Side-chain swaps in a nanobody against an HPr domain-containing protein

Target, an HPr domain-containing protein from Spirochaetaceae (possibly one domain of it): MEKTSAIIHNEKGIHVRPSGLIFKAIMGYSGTIIVTKDGVDTEINDIISILTLGLGHNCQIEISVNGENEKEMIGILKGLFEKSYEFEEQ

Starting nanobody: QVQLQESGGGLVQAGGSLRLSCAASGRDFRVNAMGWFRQAPGKEREFVAAINWSNGDTNYADSVKGRFTISRDNAKNTVYLQMNSLKPEDTAVYYCAAVVRDSSGIRPTYWGQGTQVTVSS

Modelled complex:
């Protein structure tokens, strides 16, 4: 099991487009991904589970990955949750 | 556990409307979000719309913005999808999904069995 923290830098937060990119990165992963926000754990496995988190600018979360290649997966996830997407869209 | 039951699918001509419903039932759960996905034959399931139960925020795929409206009835744990200005490319099996909080304390996602929507030109 790997755990890390992440801070949402994107000004508009994690809306549909960033959620879609995160989902593409985890699609087909056999392990378990849990995001903790404000002490509440949510299993992440699709766009709706990401959107339900309500991740706005400067939100802090904990990411937990348990499974095959968990160190690689958690690094990818931290990067995607922290990425700024504003340059791509208005 | 939690069961999701979709209804309201059917055959409609292009330009027509349909309203889908999905009710969540079970023991000792609370809905955190509900939404709709769809899958056409030979294609991957794609996101359509979702509504957060805590604040009512809605999210839509770009392909349906302005044509589809998601809404909810909190007391019935039910989500609706009003589909207007339907196009042949909207033809798919529509799946309801729900993120819930159950007795485990972790928020799992549950899926319905699907309802067919067919839009003829």
């Amino acid at each position: 099991m790997e755990k890390t923290s992440a801070i949402i830098h994107n000004e508009k937060g994690i809306h549909v487009r960033p959620s879609g990119l995160i989902f593409k990165a985890i699609m087909g992963y056999s392990g378990t991904i849990i995001v903790t926000k404000d002490g509440v754990d949510t299993e992440i496995n699709d766009i709706i589970s990401i959107l339900t988190l309500g991740l706005g600018h400067n939100c802090q979360i904990e990411i937990s990955v348990n499974g095959e290649n968990e160190k690689e997966m958690i690094g990818i996830l931290k990067g995607l949750f922290e990425k700024s997407y504003e340059f791509e869209e208005q | 556990q939690v069961q999701l039951q979709e209804s309201g699918g059917g055959l409609v001509q292009a330009g027509g409307s349909l309203r889908l419903s999905c009710a969540a039932s079970g023991r000792d759960f609370r809905v955190n979000a509900m939404g709709w996905f769809r899958q056409a034959p030979g294609k991957e399931r794609e996101f359509v719309a979702a509504i957060n139960w805590s604040n009512g925020d809605t999210n839509y795929a770009d392909s349906v913005k302005g044509r589809f409206t998601i809404s909810r009835d909190n007391a019935k744990n039910t989500v609706y999808l009003q589909m207007n200005s339907l196009k042949p490319e909207d033809t798919a099996v529509y799946y309801c999904a729900a993120v819930v909080r159950d007795s485990s304390g972790i928020r799992p996602t549950y899926w319905g069995q699907g309802t067919q929507v067919t839009v003829s030109s």

The site combines the target's helical residues V16, I47, I48, S49, L51 and T52, its strand residues V40 to E43, and loop residues including N45 and D46. Both chains are numbered sequentially, without an antibody numbering scheme. All structures and binding outcomes here come from computation, and none has been measured.

At the start, nanobody residues F37, A50, A97 and V99 surround the target's I48, while F47 and N59 lie against its V16 and L51. The nanobody's R45 and D62 form salt bridges with target D46 and R17, and CDR3 pairs with the target strand through the backbone of R107. Each mutant is built on the running best, initially this design, and compared with it.

The first mutant combines A33M, N52S and V99A. Nanobody A33 in CDR1 grazes target I48 and T52, N52 in CDR2 grazes target L51 and T52, and V99 in CDR3 rests on target I48, S49 and T52. The combination is predicted to diminish binding sharply and yields no reliable complex. Methionine may crowd the helix while alanine gives up contact with it, but the effects cannot be separated.

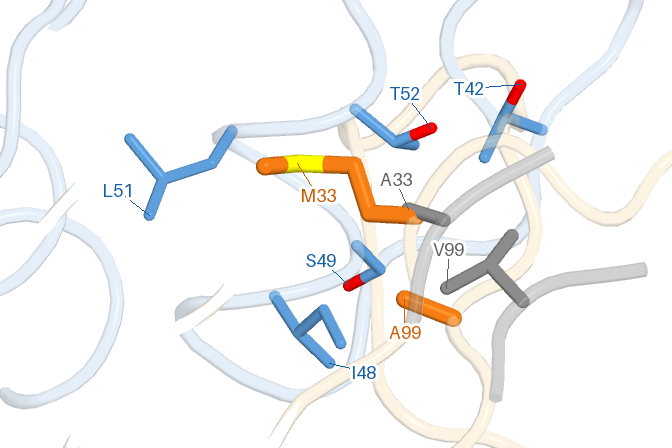
V99A and A33M overlaid on the earlier pose near target I48, S49, L51 and T52, with old side chains gray, new ones orange and target residues blue. These views use one predicted model apiece and draw its polar contacts as dashes; the text goes by what most predictions agree on, which may be fewer bonds.

T109V changes a CDR3 threonine that lightly touches target N45, I48 and S49. It comes out far behind in the prediction, with no dependable placement on the target. Valine has nearly the same shape but lacks the hydroxyl, so polarity may matter here.

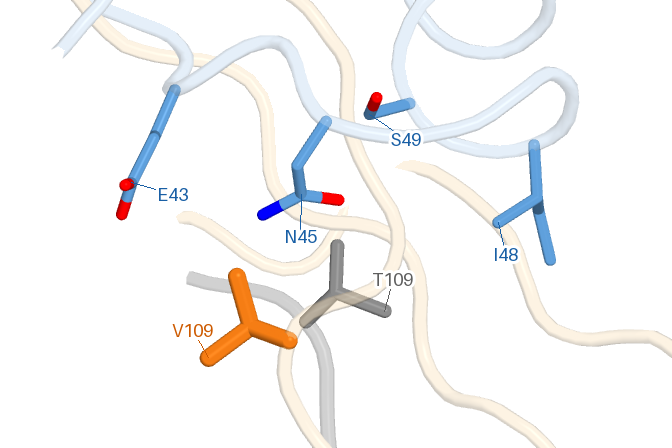
T109V overlaid on the earlier pose, with target E43, N45, I48 and S49.

P108S replaces a CDR3 proline that has no consistent contact with the target. The swap is predicted to impair binding severely, and the docking becomes uncertain. Contacts do not explain this, though a change in loop shape is possible.

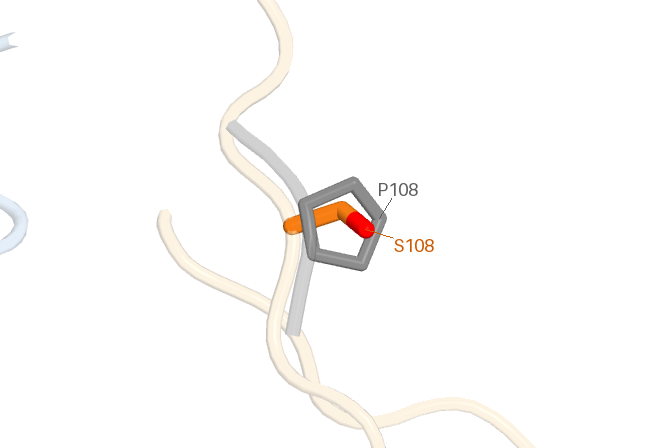
P108S, with no target residue close enough to draw.

At the base of CDR3, A97P alters an alanine that sits against target I48. The prediction puts this mutant far behind, without a credible bound arrangement. Proline lacks a backbone NH and may distort the strand that supports the loop.

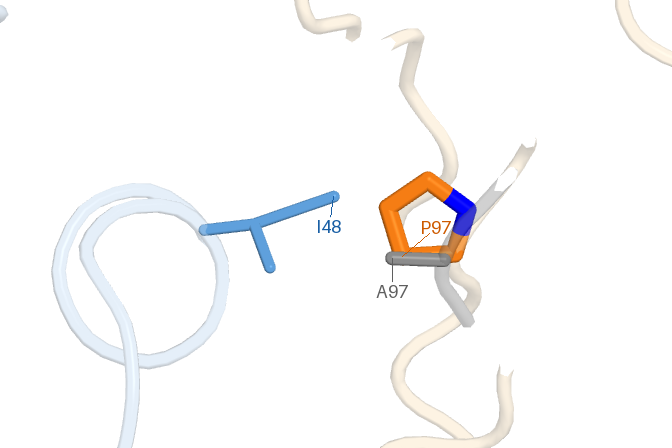
A97P beside target I48.

N59L and R107V are tried together. N59 in CDR2 leans on target V16 and L51, while R107 in CDR3 touches target V40 and T42 and makes backbone hydrogen bonds with D41 and E43. A large loss of binding is predicted, and no clear complex emerges. Valine branches close to the backbone and might fit the pairing poorly, but N59L could equally be responsible.

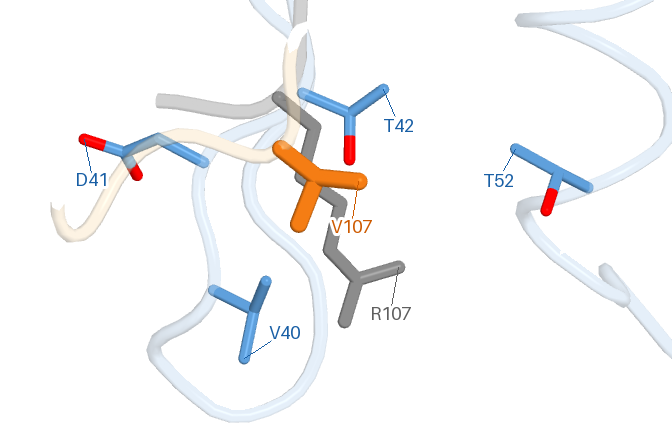
R107V with target V40, D41, T42 and T52.

A33Y and A50Y place tyrosines where nanobody A33 skims target I48 and T52 and A50 in CDR2 meets I48. The pair is predicted to diminish binding greatly, leaving the orientation unresolved. Two rings probably need more room than the target helix allows.

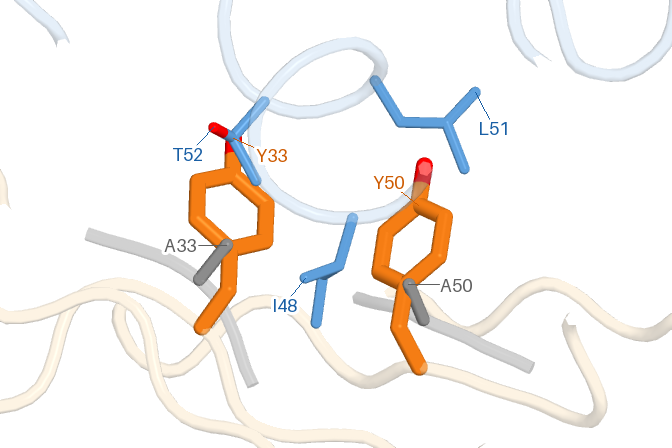
A50Y and A33Y with target I48, L51 and T52.

T109F returns to the CDR3 threonine at the edge of target N45, I48 and S49. This mutant falls far behind in the prediction and has no trustworthy pose. Like valine, phenylalanine removes the hydroxyl beside two polar target residues, and it also adds bulk.

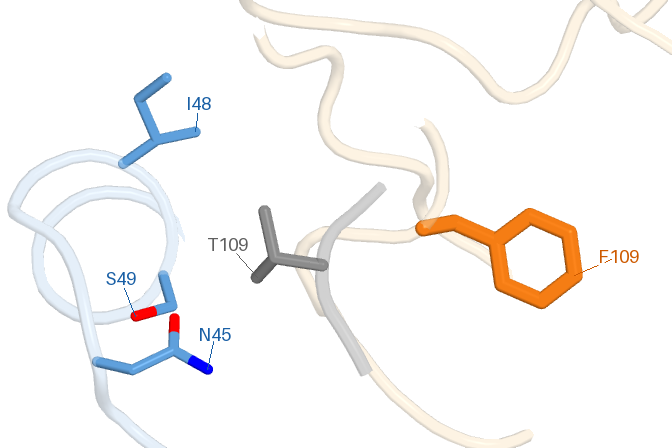
T109F with target N45, I48 and S49.

N32L and I106R change a CDR1 asparagine that brushes target T52 and a CDR3 isoleucine that lies on target E43. Together they are predicted to impair binding heavily. Arginine could in principle pair with the nearby acidic residues, but no convincing complex forms, and neither swap can be singled out.

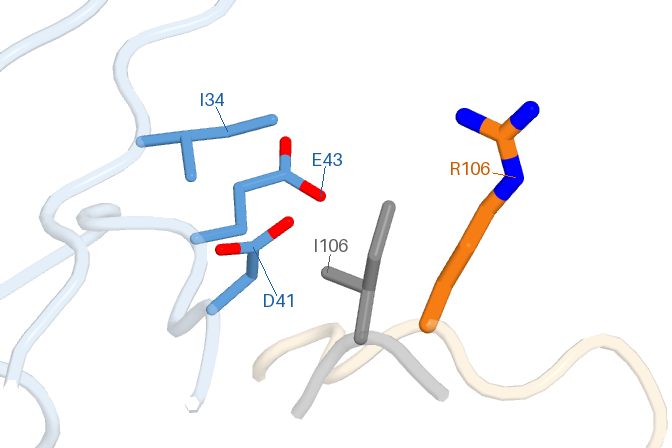
I106R with target I34, D41 and E43.

A33L changes only the CDR1 alanine next to target I48 and T52. In the prediction it comes out far behind, with no settled binding mode. This suggests that bulk at position 33 is enough to disrupt the fit, consistent with the methionine and tyrosine mutants.

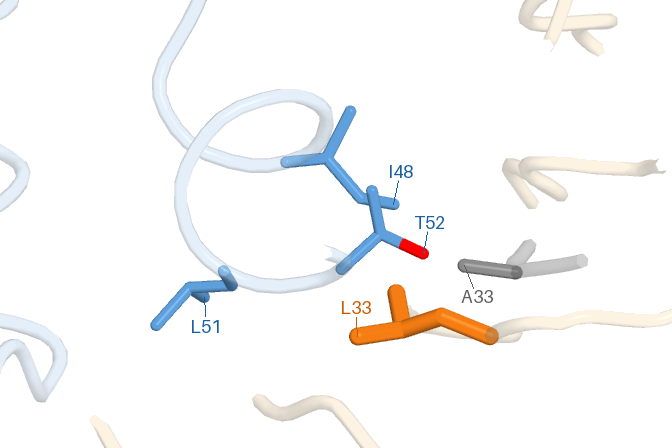
A33L with target I48, L51 and T52.

V99L lengthens the CDR3 valine that covers target I48, S49 and T52. Predicted binding diminishes steeply, and the nanobody cannot be placed reliably. Since the mutant containing V99A also fell behind, the space may suit valine's particular size and shape.

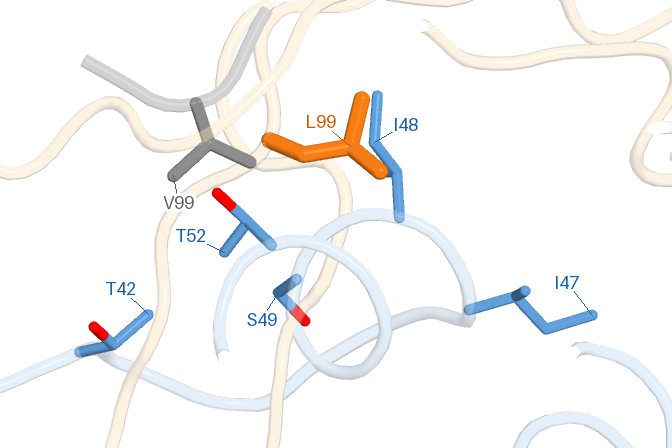
V99L overlaid on the earlier pose, with target T42, I47, I48, S49 and T52.

G105R and T109M both lie in CDR3, where G105 just reaches target D41 and T109 borders target N45, I48 and S49. The mutant is predicted to impair binding badly and gives no well-defined complex. Methionine is another nonpolar replacement for T109, although losing glycine's flexibility may also contribute.

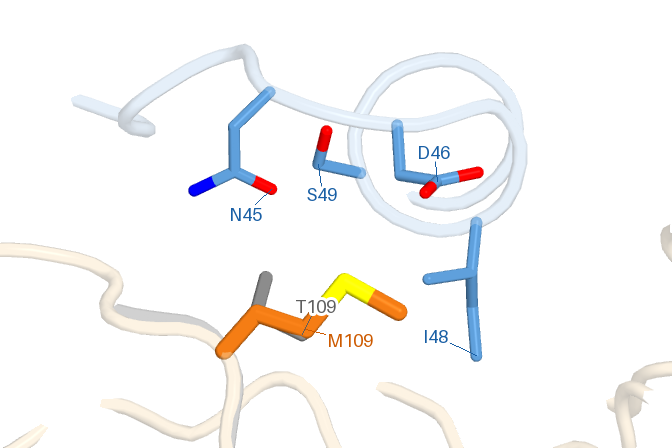
T109M overlaid on the earlier pose, with target N45, D46, I48 and S49.

The next mutant carries D57I, D102T and R107L. Neither D57 in CDR2 nor D102 in CDR3 contacts the target consistently, while R107 touches target V40 and T42 and pairs with the backbone of D41 and E43. The trio is predicted to boost binding greatly and becomes the running best. L107 keeps all of those contacts, I57 and T102 make no lasting ones, and nanobody A33 now rests on target T52. Leucine may suit the nonpolar surfaces of V40 and T42, and removing two negative charges may help near an acidic site, but no swap is isolated.

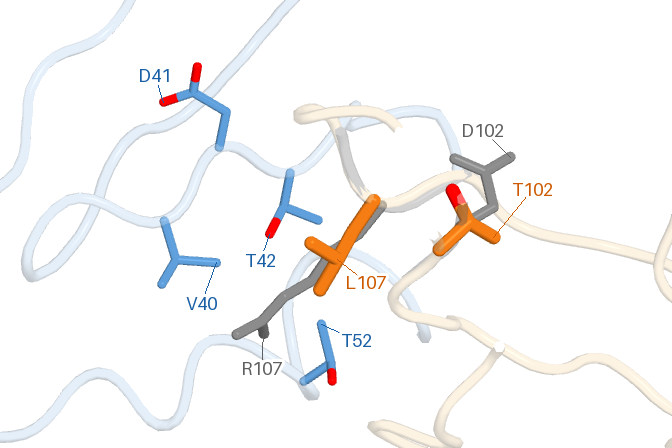
R107L and D102T with target V40, D41, T42 and T52.

A33S adds a hydroxyl to the CDR1 alanine now lying against target T52. It comes out ahead in the prediction and is carried forward. S33 keeps the contact and adds a hydrogen bond to T52. Serine probably works because it offers a polar partner while staying far smaller than leucine, methionine or tyrosine.

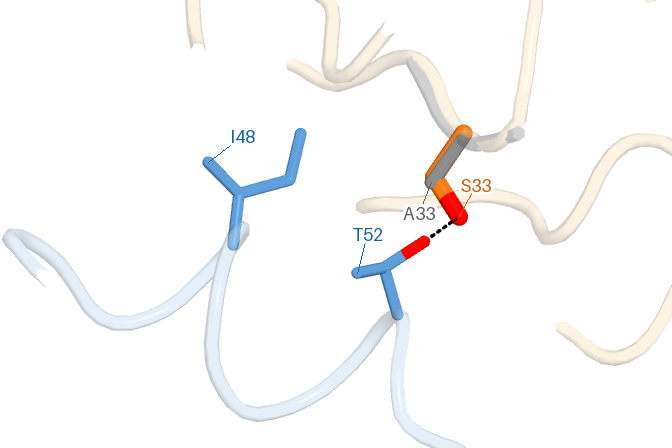
A33S with target I48 and T52.

N52R and P108K replace the CDR2 asparagine that grazes target T52 and the CDR3 proline that lacks a steady partner. The pair is predicted to improve binding, and both swaps join the running best. R52 hydrogen-bonds to the backbone of target L51, and K108 lightly touches target E43, which nanobody I106 no longer rests on. Arginine's reach and lysine's charge could each help. Proline is evidently dispensable in this background, despite the P108S result.

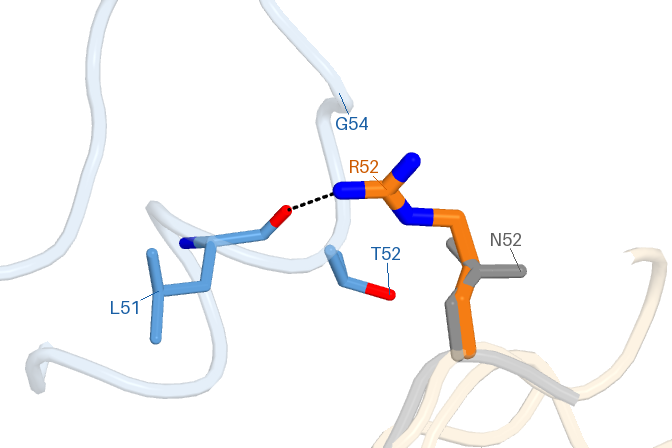
N52R with target L51, T52 and G54.

G35I gives a side chain to a CDR1 glycine in marginal contact with target I48. The prediction leaves it far behind, with no believable docking. The absence of a side chain probably makes the hollow that I48 occupies.

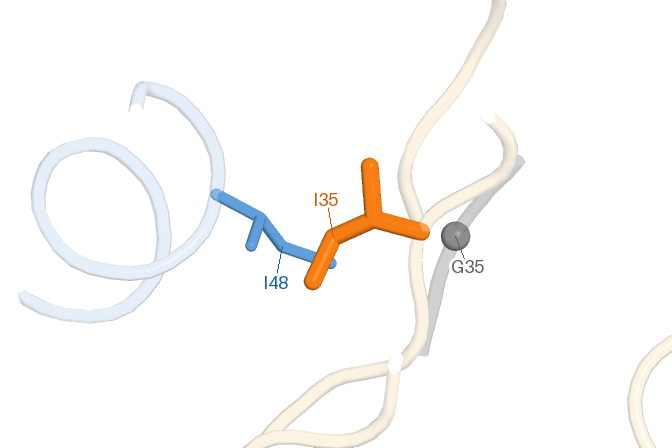
G35I overlaid on the earlier pose, with target I48.

A97S revisits the CDR3 alanine against target I48. Predicted binding is essentially unchanged, so the running best keeps alanine. S97 makes the same contact, suggesting that a small side chain fits here and a hydroxyl adds little.

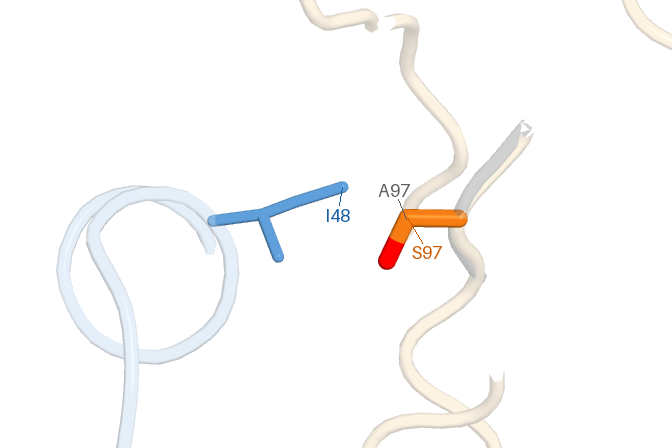
A97S beside target I48.

R101G removes a CDR3 arginine side chain that lies on target V40 in the running best. The mutant comes out about level in the prediction and is not kept. Glycine loses the contact, which therefore seems to contribute little.

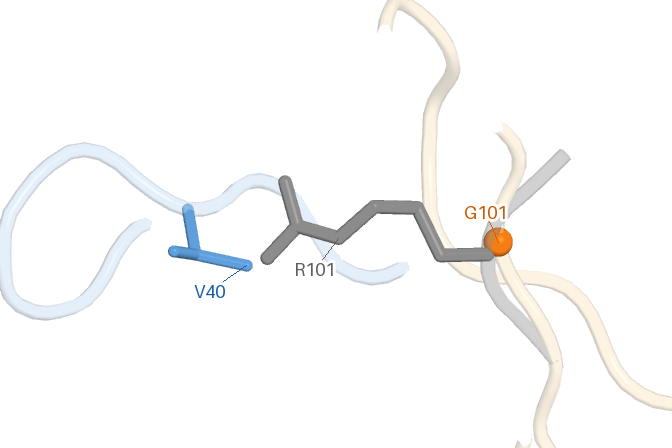
R101G near target V40.

A97W and R101I change the same two nanobody positions, which touch target I48 and V40 respectively. They are predicted to diminish binding drastically, and the complex becomes uncertain. Tryptophan crowding I48 is the likelier cause, since position 101 tolerates even glycine, but neither swap is tested alone.

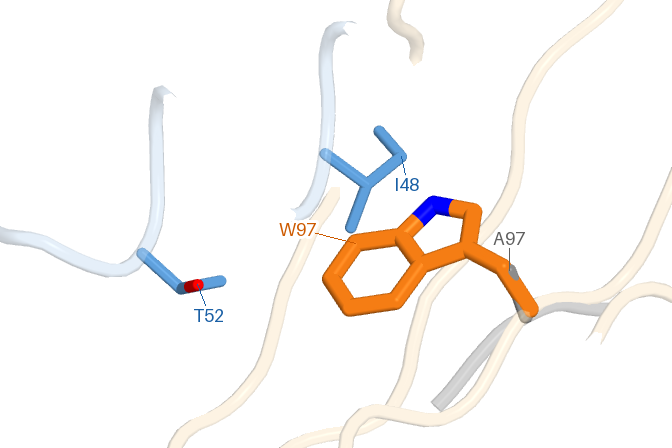
A97W with target I48 and T52.

A50T, R52Y and L107I are combined. Nanobody A50 meets target I48, R52 bonds to the backbone of target L51, and L107 touches target T42 while pairing with D41 and E43. This mutant finishes far behind in the prediction, without a reliable pose. Threonine may crowd I48, tyrosine may lose arginine's hydrogen bond, and isoleucine branches near the backbone as valine does. Any of these could account for the loss.

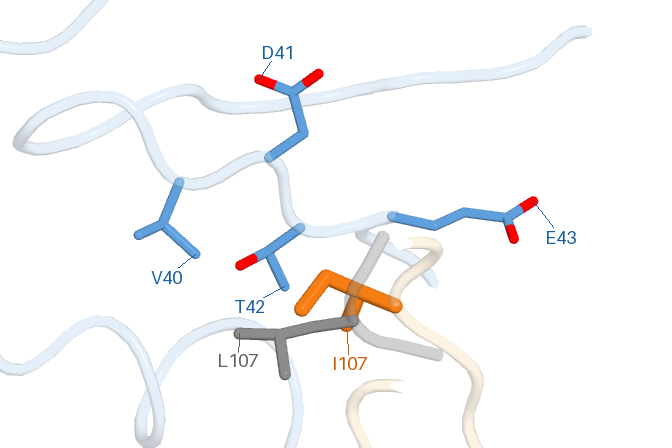
L107I overlaid on the earlier pose, with target V40, D41, T42 and E43.

The best design overall carries A33S, N52R, D57I, D102T, R107L and P108K. It comes out far ahead of the start in the prediction, and its interface is modelled with confidence.

Final nanobody: QVQLQESGGGLVQAGGSLRLSCAASGRDFRVNSMGWFRQAPGKEREFVAAIRWSNGITNYADSVKGRFTISRDNAKNTVYLQMNSLKPEDTAVYYCAAVVRTSSGILKTYWGQGTQVTVSS

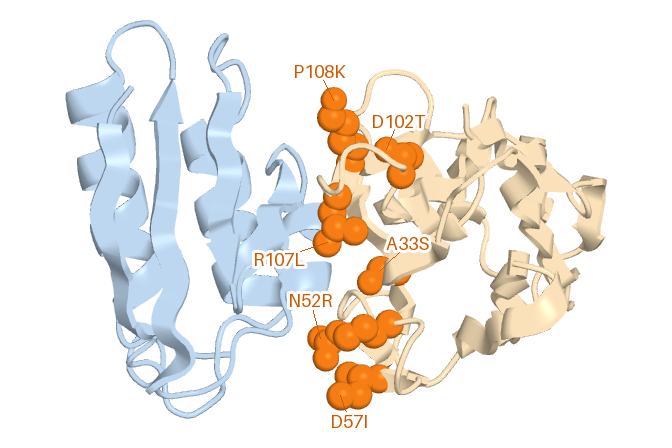
The final complex, with the target pale blue, the nanobody pale orange and side chains that differ from the start as orange spheres.

Against this target, the predictions favor a close-fitting pocket for its I48, lined by nanobody F37, A50, A97 and V99. They favor glycine at nanobody position 35, alanine or serine at 97 and valine at 99. Alanine also looks safest at 50, though it is only changed alongside other swaps. Around the pocket, nanobody F47 and N59 cover target V16 and L51, while R45 and W111 meet target D46, the arginine through a salt bridge. These framework contacts persist throughout but are never tested by a swap.

Near target L51 and T52, the predictions favor hydrogen-bonding side chains: nanobody N32 and S33 bond to T52, and R52 reaches the backbone of L51. Along the target strand, they favor keeping the backbone pairing of nanobody position 107 with D41 and E43. Leucine there and the loss of the aspartates at 57 and 102 are supported only as a group, as are R52 and K108, while the side chain at 101 appears optional.

The changes that the predictions disfavor are bulk at nanobody positions 33 and 35, proline or probably a large ring at 97, a longer side chain at 99, and nonpolar replacements for T109. Several of these positions make only slight contact with the target, so a light touch should not be read as room to grow.